Side-chain substitutions in an antibody against a MarR family regulator

The target is a MarR family winged helix-turn-helix transcriptional regulator.

Target sequence: MAPNRGDVAMLVLAAAGDAVAGIQDELQRSGFRDVRPAHGFAFVRIARGDATSLDVAEHLGVSKQAAGKLVDQLVDRGYVVRTHDPSDRRRRPLQLTQRGRACTDGAEAAAQQVVNSWQDRLGADGVAALRMLLQQLDLSGPIRPAW

Starting antibody Fv, numbered sequentially along each chain: VH: DVQLQESGPSLVKPSQTLSLTCSVTGDSISRGAWSWIRKFPGNRLEYMGYVDGDGNANYNPSLKSRISITRDTSKNQYYLDLNSVTTEDTATYYCANTDYGYWGQGTLVTVSA VL: DIVLTQSPATLSVTPGNSVSLSCRASQSVGKNLHWYQQKSHESPRLLIKAVSIRESGIPSRFSGSGSGTDFTLSINSVETEDFGMYFCQQFKGGLATFGGGTKLEIK

Computed backbone of the complex, before any changes:
């Protein structure tokens, strides 16, 4: 069979789709029914600390306006609060609420379950190899979630 | 300063609907999770549910068939309706936004014939 | 469903002594375990979030520890204003759940 370099890209997208679906399904089963995958990536950035809506925009690879809208949804739904920066009145740093932290930790646990299901099919060596190969791609840019 | 104030009847008869209002001043209920929490005579706390800034509600499964939490953003108020009450629903009822640390003073509701 | 079990139900202590209050979760909650205080005729007040982080204005005599399923609230040198109810709390599925509470009372 001749090599098909394009199908590797499609396989990666399919694997990403499987991971996203598995995480979202578990969060919805756990009662976080108003959270979508893009919200989860925003949570990860906010959880690192010292984040504004602009930092979320950079992390996701979306416009400032799109990130602002997404952050406003999370504020409206009680997952995120905007705080006050005493050193710069124009900055409104973001923090996860207790509910937002619980959701973030749940998403991390769900991601592990997805990888466990891959390990059932690939073996531990297969997962380790996949991790190594993906790390060698050295992808440090924004996530740009399609969903 | 943000203030939450519960209002409604202090006495309700069994089988009736318990209806309470939370009036919020100093912040808008159009964002965040606005909840009802009750404390039973034995000092046990129960989280009843919340309505969020989009108007969607999420309820404690133990109450799901009997509870409704709604809001009116024009009055900056949100509401609890608890149907088919029994004496076991006697409690002090609080409105709260726990993500910001906002609590009402609580109102005792007694369910008695 | 996660059940939070607090022990003891009642704890009698002489002011100046130190105490520890236990909260056990039926499943792991990681570090998503919080502590509330409620004094007579007052609304609940958040003391400690995420196991060990004191809220603003909470005295340093309050501390929390633990992870997973076993958590402890410690009060070093109990003061008379500390008597009241203590609840642990966590979020599951977007909803809070509370432990049954520990009543701290004067001996």
């Amino acid at each position: 069979m001749a090599p098909n370099r394009g199908d590797v890209a499609m396989l990666v997208l399919a694997a990403a789709g499987d991971a996203v679906a598995g995480i979202q399904d578990e969060l919805q089963r756990s009662g976080f029914r108003d959270v979508r995958p893009a919200h989860g990536f925003a949570f990860v950035r906010i959880a690192r600390g010292d984040a504004t809506s602009l930092d979320v925009a950079e992390h996701l690879g979306v416009s400032k306006q799109a990130a602002g809208k997404l952050v406003d949804q999370l504020v409206d739904r009680g997952y995120v609060v905007r705080t006050h920066d005493p050193s710069d009145r124009r900055r409104r740093p973001l923090q996860l609420t207790q509910r937002g932290r619980a959701c973030t930790d749940g998403a991390e646990a769900a991601a592990q379950q997805v990888v466990n299901s891959w390990q059932d099919r690939l073996g531990a060596d297969g997962v380790a190899a996949l991790r190594m190969l993906l790390q060698q791609l050295d992808l440090s840019g924004p996530i740009r979630p399609a969903w | 300063d943000v203030q939450l104030q519960e209002s409604g009847p202090s006495l309700v008869k069994p089988s009736q609907t318990l209806s309470l209002t939370c009036s919020v001043t100093g912040d808008s209920i159009s964002r965040g999770a606005w909840s009802w929490i009750r404390k039973f005579p034995g000092n046990r706390l129960e989280y009843m549910g919340y309505v969020d800034g989009d108007g969607n509600a999420n309820y404690n499964p133990s109450l799901k068939s009997r509870i409704s939490i709604t809001r009116d953003t024009s009055k900056n108020q949100y509401y609890l309706d608890l149907n088919s009450v029994t004496t076991e629903d006697t409690a002090t009822y609080y409105c709260a936004n726990t993500d910001y640390g906002y609590w009402g003073q609580g109102t005792l509701v007694t369910v008695s014939a | 469903d996660i059940v939070l079990t607090q022990s003891p139900a009642t704890l009698s202590v002489t002011p100046g002594n130190s105490v520890s209050l236990s909260c056990r979760a039926s499943q792991s909650v990681g570090k998503n375990l919080h502590w509330y205080q409620q004094k007579s005729h007052e609304s609940p007040r958040l003391l400690i979030k995420a196991v060990s982080i004191r809220e603003s204005g909470i005295p340093s005599r309050f501390s929390g520890s633990g992870s997973g399923t076993d958590f402890t609230l410690s009060i070093n040198s109990v003061e008379t204003e500390d008597f009241g109810m203590y609840f642990c709390q966590q979020f599951k599925g977007g909803l809070a759940t509370f432990g049954g509470g520990t009543k701290l009372e004067i001996k």

All structures and binding effects described here, however plausible, are computed rather than measured.

The first step is light-chain Lys92Arg in CDR-L3, where the lysine only grazes target Ser30. Predicted affinity is essentially unchanged. The arginine finds no lasting partner, and heavy-chain Tyr47 loses its hydrogen bond to target Arg99. Exchanging one positive side chain for another probably matters little at so loose a contact. The starting antibody remains the working design.

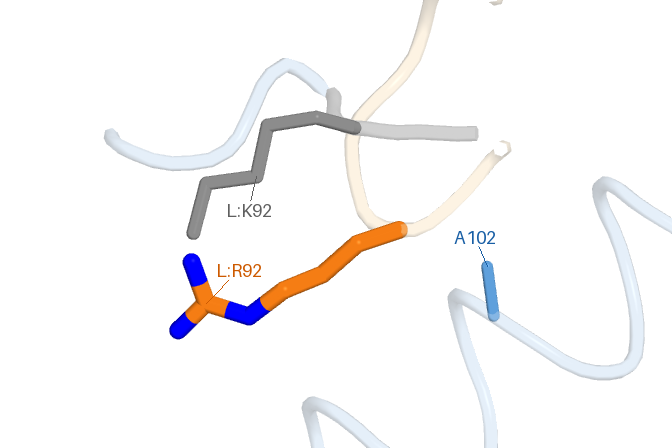
Light-chain Lys92Arg near target Ala102, with the old side chain in gray, the new one in orange and the target in blue. Throughout, dashed lines are the polar contacts of just the one model drawn; the text follows the consensus of the predictions, so the two can differ.

Next comes heavy-chain Asp99His in CDR-H3. The aspartate rests against target Thr97 and forms a salt bridge with target Arg99. Computed binding goes down sharply, and the variant cannot be placed reliably on the target. Histidine is bulkier and carries no negative charge, so the loss of the salt bridge is a likely cause. The aspartate stays.

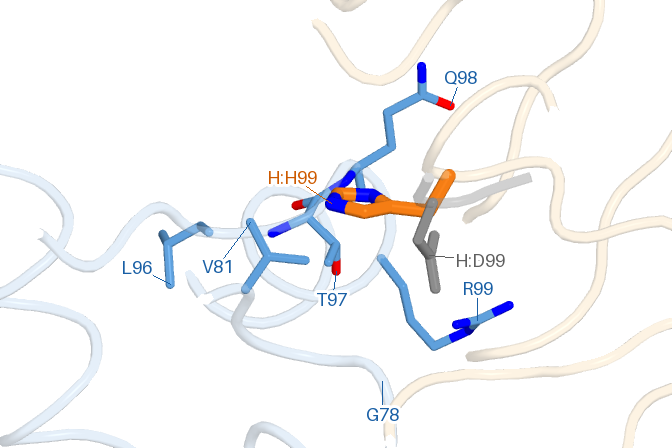
Heavy-chain Asp99His, overlaid on the working design's pose, with target Thr97, Gln98 and Arg99.

In CDR-H1, heavy-chain Arg31Ile replaces an arginine that leans on target Val75. The substitution is predicted to be harmless but brings no advantage. Isoleucine makes only glancing contact with target Val75 and Asp76, while light-chain Gln89 gains a hydrogen bond to target Gln98. The arginine's contact seems to contribute little, and the working design is left as it is.

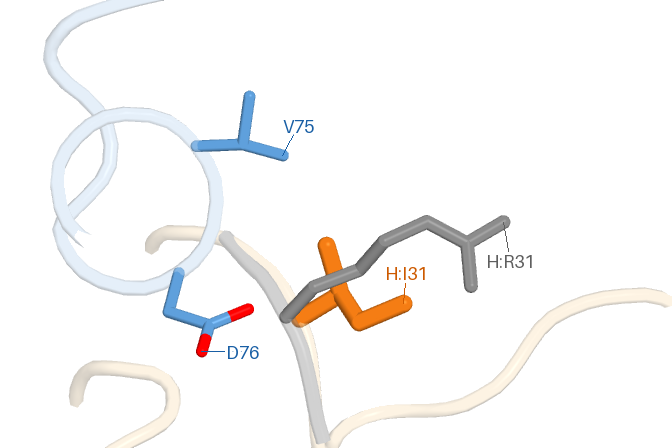
Heavy-chain Arg31Ile beside target Val75 and Asp76.

Heavy-chain Asp99Pro returns to the aspartate that touches target Thr97 and pairs with target Arg99. This variant ranks far worse, and its modelled binding position is uncertain. Proline removes the charge, as histidine does, and also restricts the backbone, which may distort the short CDR-H3 loop. It is not kept.

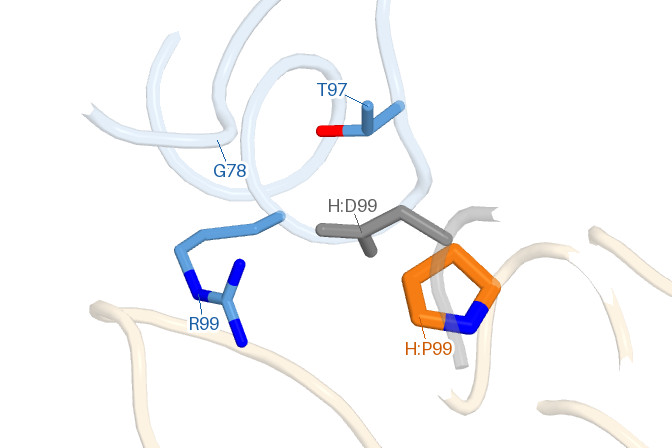
Heavy-chain Asp99Pro, overlaid on the working design's pose, with target Gly78, Thr97 and Arg99.

Light-chain Gly94Asn adds a side chain in CDR-L3, where the glycine's backbone forms a hydrogen bond with target Arg99. Predicted affinity increases. Asparagine preserves that bond and also lies against the arginine. Elsewhere, light-chain Gln89 gains a hydrogen bond to target Gln98, and heavy-chain Arg31 moves off target Val75. The same Gln89 bond appears with heavy-chain Arg31Ile to no benefit, so the added contact with target Arg99 is the likelier explanation. Light-chain Asn94 joins the working design.

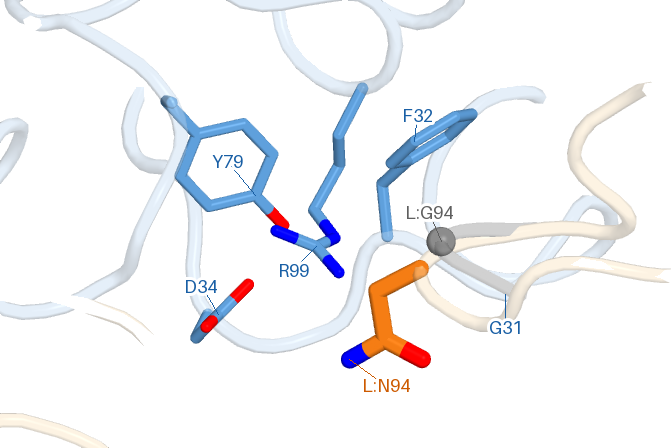
Light-chain Gly94Asn among target Gly31, Phe32, Asp34, Tyr79 and Arg99.

In the same loop, light-chain Phe91Thr replaces an aromatic ring that sits against target Gln98 and Arg99. The change is predicted to be very damaging. Threonine only just reaches target Gln98 and Ala102, and light-chain Gln89 loses its bond to target Gln98. Light-chain Asn94 also rearranges, trading its packing and backbone bond with target Arg99 for a different hydrogen bond to that residue and contact with target Gly31. Threonine is probably too short to fill the space the ring leaves, and the phenylalanine is retained.

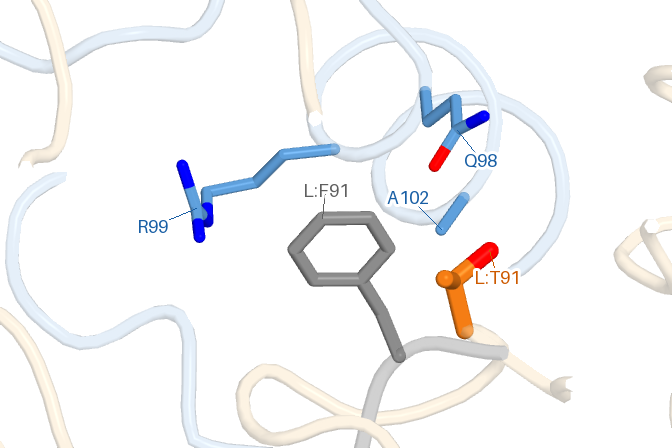
Light-chain Phe91Thr with target Gln98, Arg99 and Ala102.

Light-chain Phe91Asp puts a negative charge in place of the same ring, next to target Gln98 and Arg99. Predicted affinity decreases steeply, and no dependable model of the complex emerges. An acid beside an arginine can look attractive, but aspartate offers little nonpolar surface and is costly to remove from water. Those drawbacks probably outweigh any charge attraction, and the substitution is dropped.

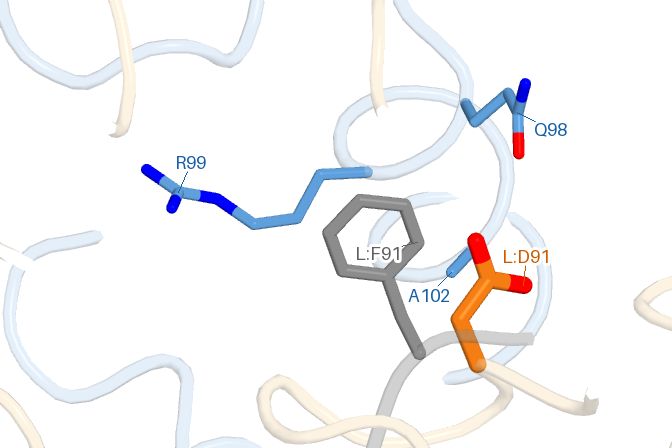
Light-chain Phe91Asp with target Gln98, Arg99 and Ala102.

The next step, light-chain Gly93Ala, alters a CDR-L3 glycine whose backbone is hydrogen-bonded to that of target Ser30. It is predicted to be tolerated, ranking level with the working design. Alanine loses the bond and merely brushes target Ser30 and Phe32. Target Arg99 gives up its salt bridge with heavy-chain Asp99 and its bond to the backbone of light-chain Asn94, but gains new hydrogen bonds with heavy-chain Tyr50 and that same asparagine, which also meets target Gly31. The gains and losses may cancel. Glycine is kept.

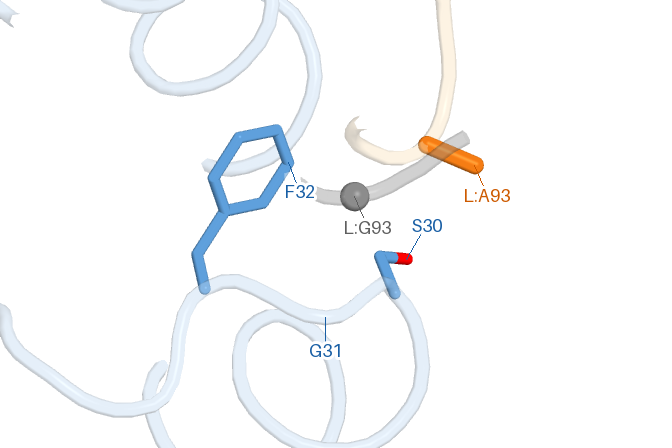
Light-chain Gly93Ala beside target Ser30, Gly31 and Phe32.

Light-chain Gly93Met places a much longer side chain at this backbone contact with target Ser30. Computed binding holds about steady. Methionine lies against the serine instead of bonding to it. Light-chain Asn94 shifts from target Arg99 to target Gly31, and heavy-chain Arg31 settles against target Val75 and Asp76. The position appears to have room for a side chain without rewarding one, so the working design does not change.

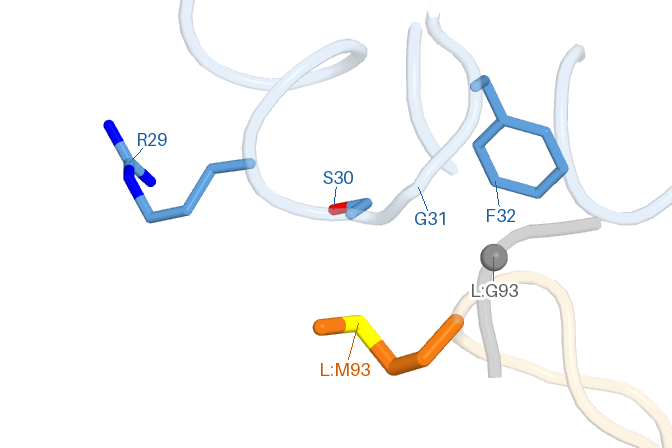
Light-chain Gly93Met beside target Arg29, Ser30, Gly31 and Phe32.

In CDR-H2, heavy-chain Gly53Glu changes another glycine with a backbone-to-backbone hydrogen bond, here to target Asp76. The substitution is predicted to be severely harmful, and it leaves the arrangement of the complex in doubt. Glycine probably allows a close approach that glutamate obstructs. The new negative charge would also sit near target Asp76 and heavy-chain Asp52 and Asp54, where repulsion is plausible. The glycine remains.

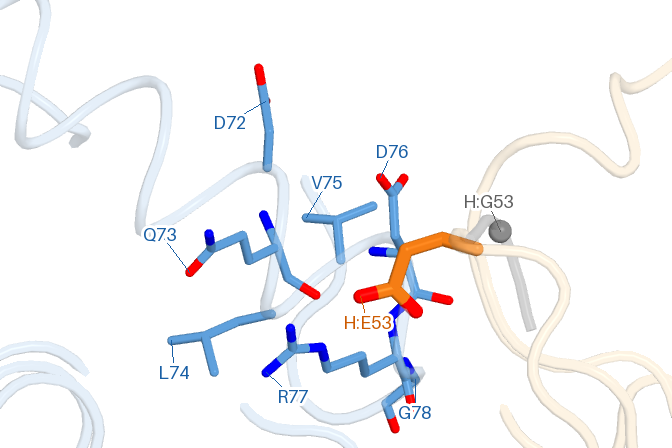
Heavy-chain Gly53Glu, overlaid on the working design's pose, with target residues Asp72 through Gly78.

Heavy-chain Tyr100Asn exchanges the CDR-H3 tyrosine that covers target Val81 for a small polar residue. The variant ranks worse. Asparagine hardly reaches the valine. Light-chain Gln89 loses its bond to target Gln98 and light-chain Asn94 its packing with target Arg99, although heavy-chain Arg31 regains target Val75. A broad ring likely suits the nonpolar valine better than a short amide does, and the tyrosine stays.

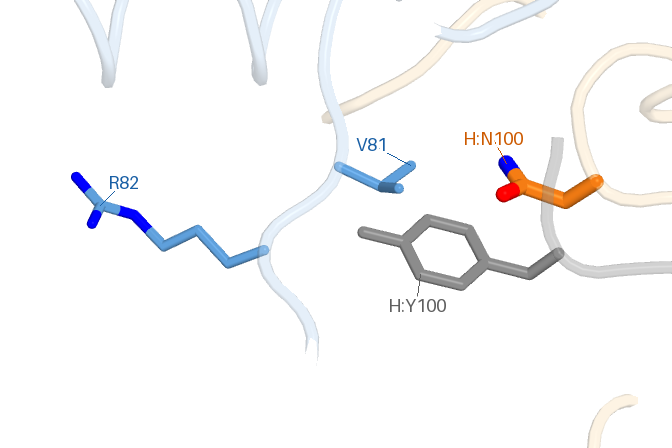
Heavy-chain Tyr100Asn with target Val81 and Arg82.

Heavy-chain Ala33Lys lengthens a CDR-H1 residue that lightly touches target Asp76, Gly78 and Arg99. Computed binding goes down by a wide margin, with no trustworthy placement of the antibody. Light contact need not mean spare room: lysine may be too long for this site, and it would bring positive charge toward target Arg77 and Arg99. Alanine is retained.

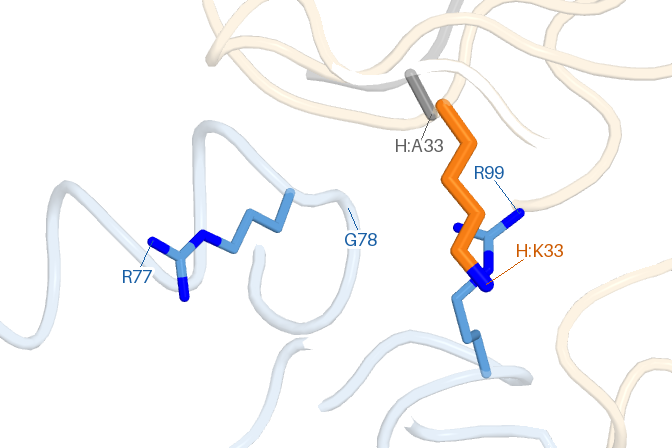
Heavy-chain Ala33Lys, overlaid on the working design's pose, with target Arg77, Gly78 and Arg99.

With heavy-chain Asp99Leu, the aspartate that contacts target Thr97 and Arg99 gives way to a nonpolar residue of similar shape. Predicted affinity decreases greatly, and the bound position is too uncertain for contacts to be assigned. Histidine, proline and leucine differ widely, yet all lack the carboxylate, which suggests that this charged group is what the site favors. The working design keeps its aspartate.

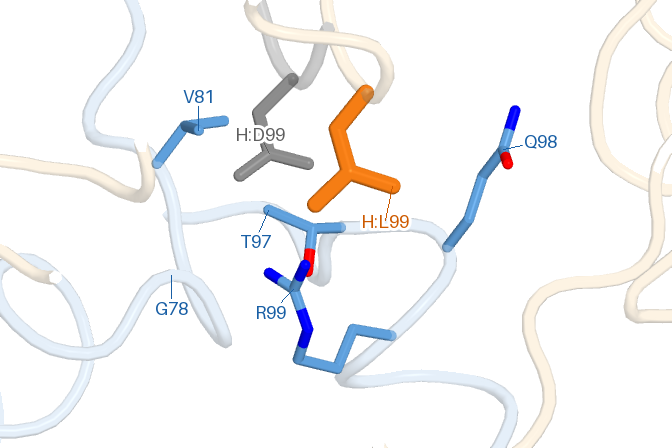
Heavy-chain Asp99Leu, overlaid on the working design's pose, with target Val81, Thr97, Gln98 and Arg99.

Light-chain Phe91Met swaps the ring lying against target Gln98 and Arg99 for a flexible, unbranched side chain. This substitution is predicted to be advantageous. Methionine holds both contacts, and the heavy chain gains others: its Tyr50 forms a hydrogen bond with target Arg99, its Asn58 forms one with target Arg33, and its Arg31 returns to target Val75. Unlike threonine or aspartate, methionine is long and nonpolar, and its flexibility may let the surfaces settle together better than the rigid ring does. Light-chain Met91 is carried forward.

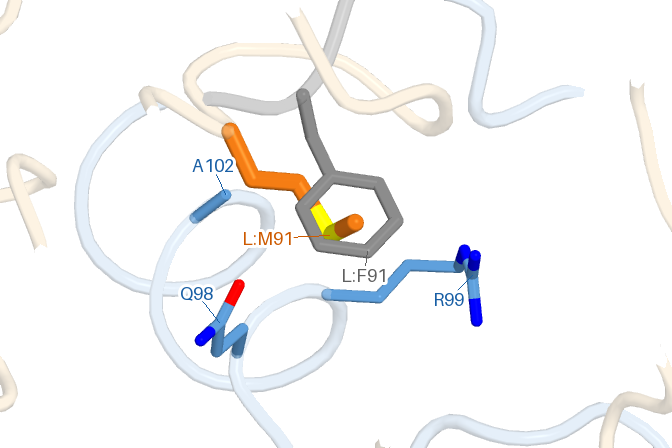
Light-chain Phe91Met with target Gln98, Arg99 and Ala102.

The best design overall combines light-chain Gly94Asn and Phe91Met, and it ranks far better than the starting antibody in predicted binding.

Final sequence: VH: DVQLQESGPSLVKPSQTLSLTCSVTGDSISRGAWSWIRKFPGNRLEYMGYVDGDGNANYNPSLKSRISITRDTSKNQYYLDLNSVTTEDTATYYCANTDYGYWGQGTLVTVSA VL: DIVLTQSPATLSVTPGNSVSLSCRASQSVGKNLHWYQQKSHESPRLLIKAVSIRESGIPSRFSGSGSGTDFTLSINSVETEDFGMYFCQQMKGNLATFGGGTKLEIK

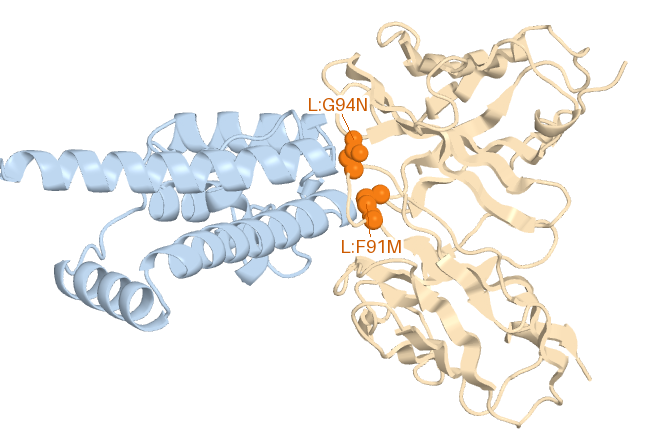
The whole final complex, with the target in pale blue, the antibody in pale orange and the side chains that differ from the start as orange spheres.

The predictions favor a binder that surrounds target Arg99 and its neighbor Gln98. Heavy-chain Asp99 supplies the negative charge, and heavy-chain Tyr47 and Tyr50 add hydrogen bonds. Light-chain position 91 calls for a sizeable nonpolar side chain, with methionine the best of those tried. At light-chain position 94, asparagine is favored over glycine, and in the final model it links target Arg99 with target Ser30, Gly31 and Phe32. Beyond this center, the predictions favor the ring of heavy-chain Tyr100 against target Val81, and small residues at heavy-chain positions 33 and 53 near target Asp76, although only one alternative is tried at each.

The changes to avoid are removing the acid at heavy-chain position 99, placing short polar residues at light-chain position 91 or heavy-chain position 100, and putting long charged ones at heavy-chain positions 33 and 53. Light-chain positions 92 and 93 and heavy-chain position 31 accept the substitutions tried, but with no predicted gain.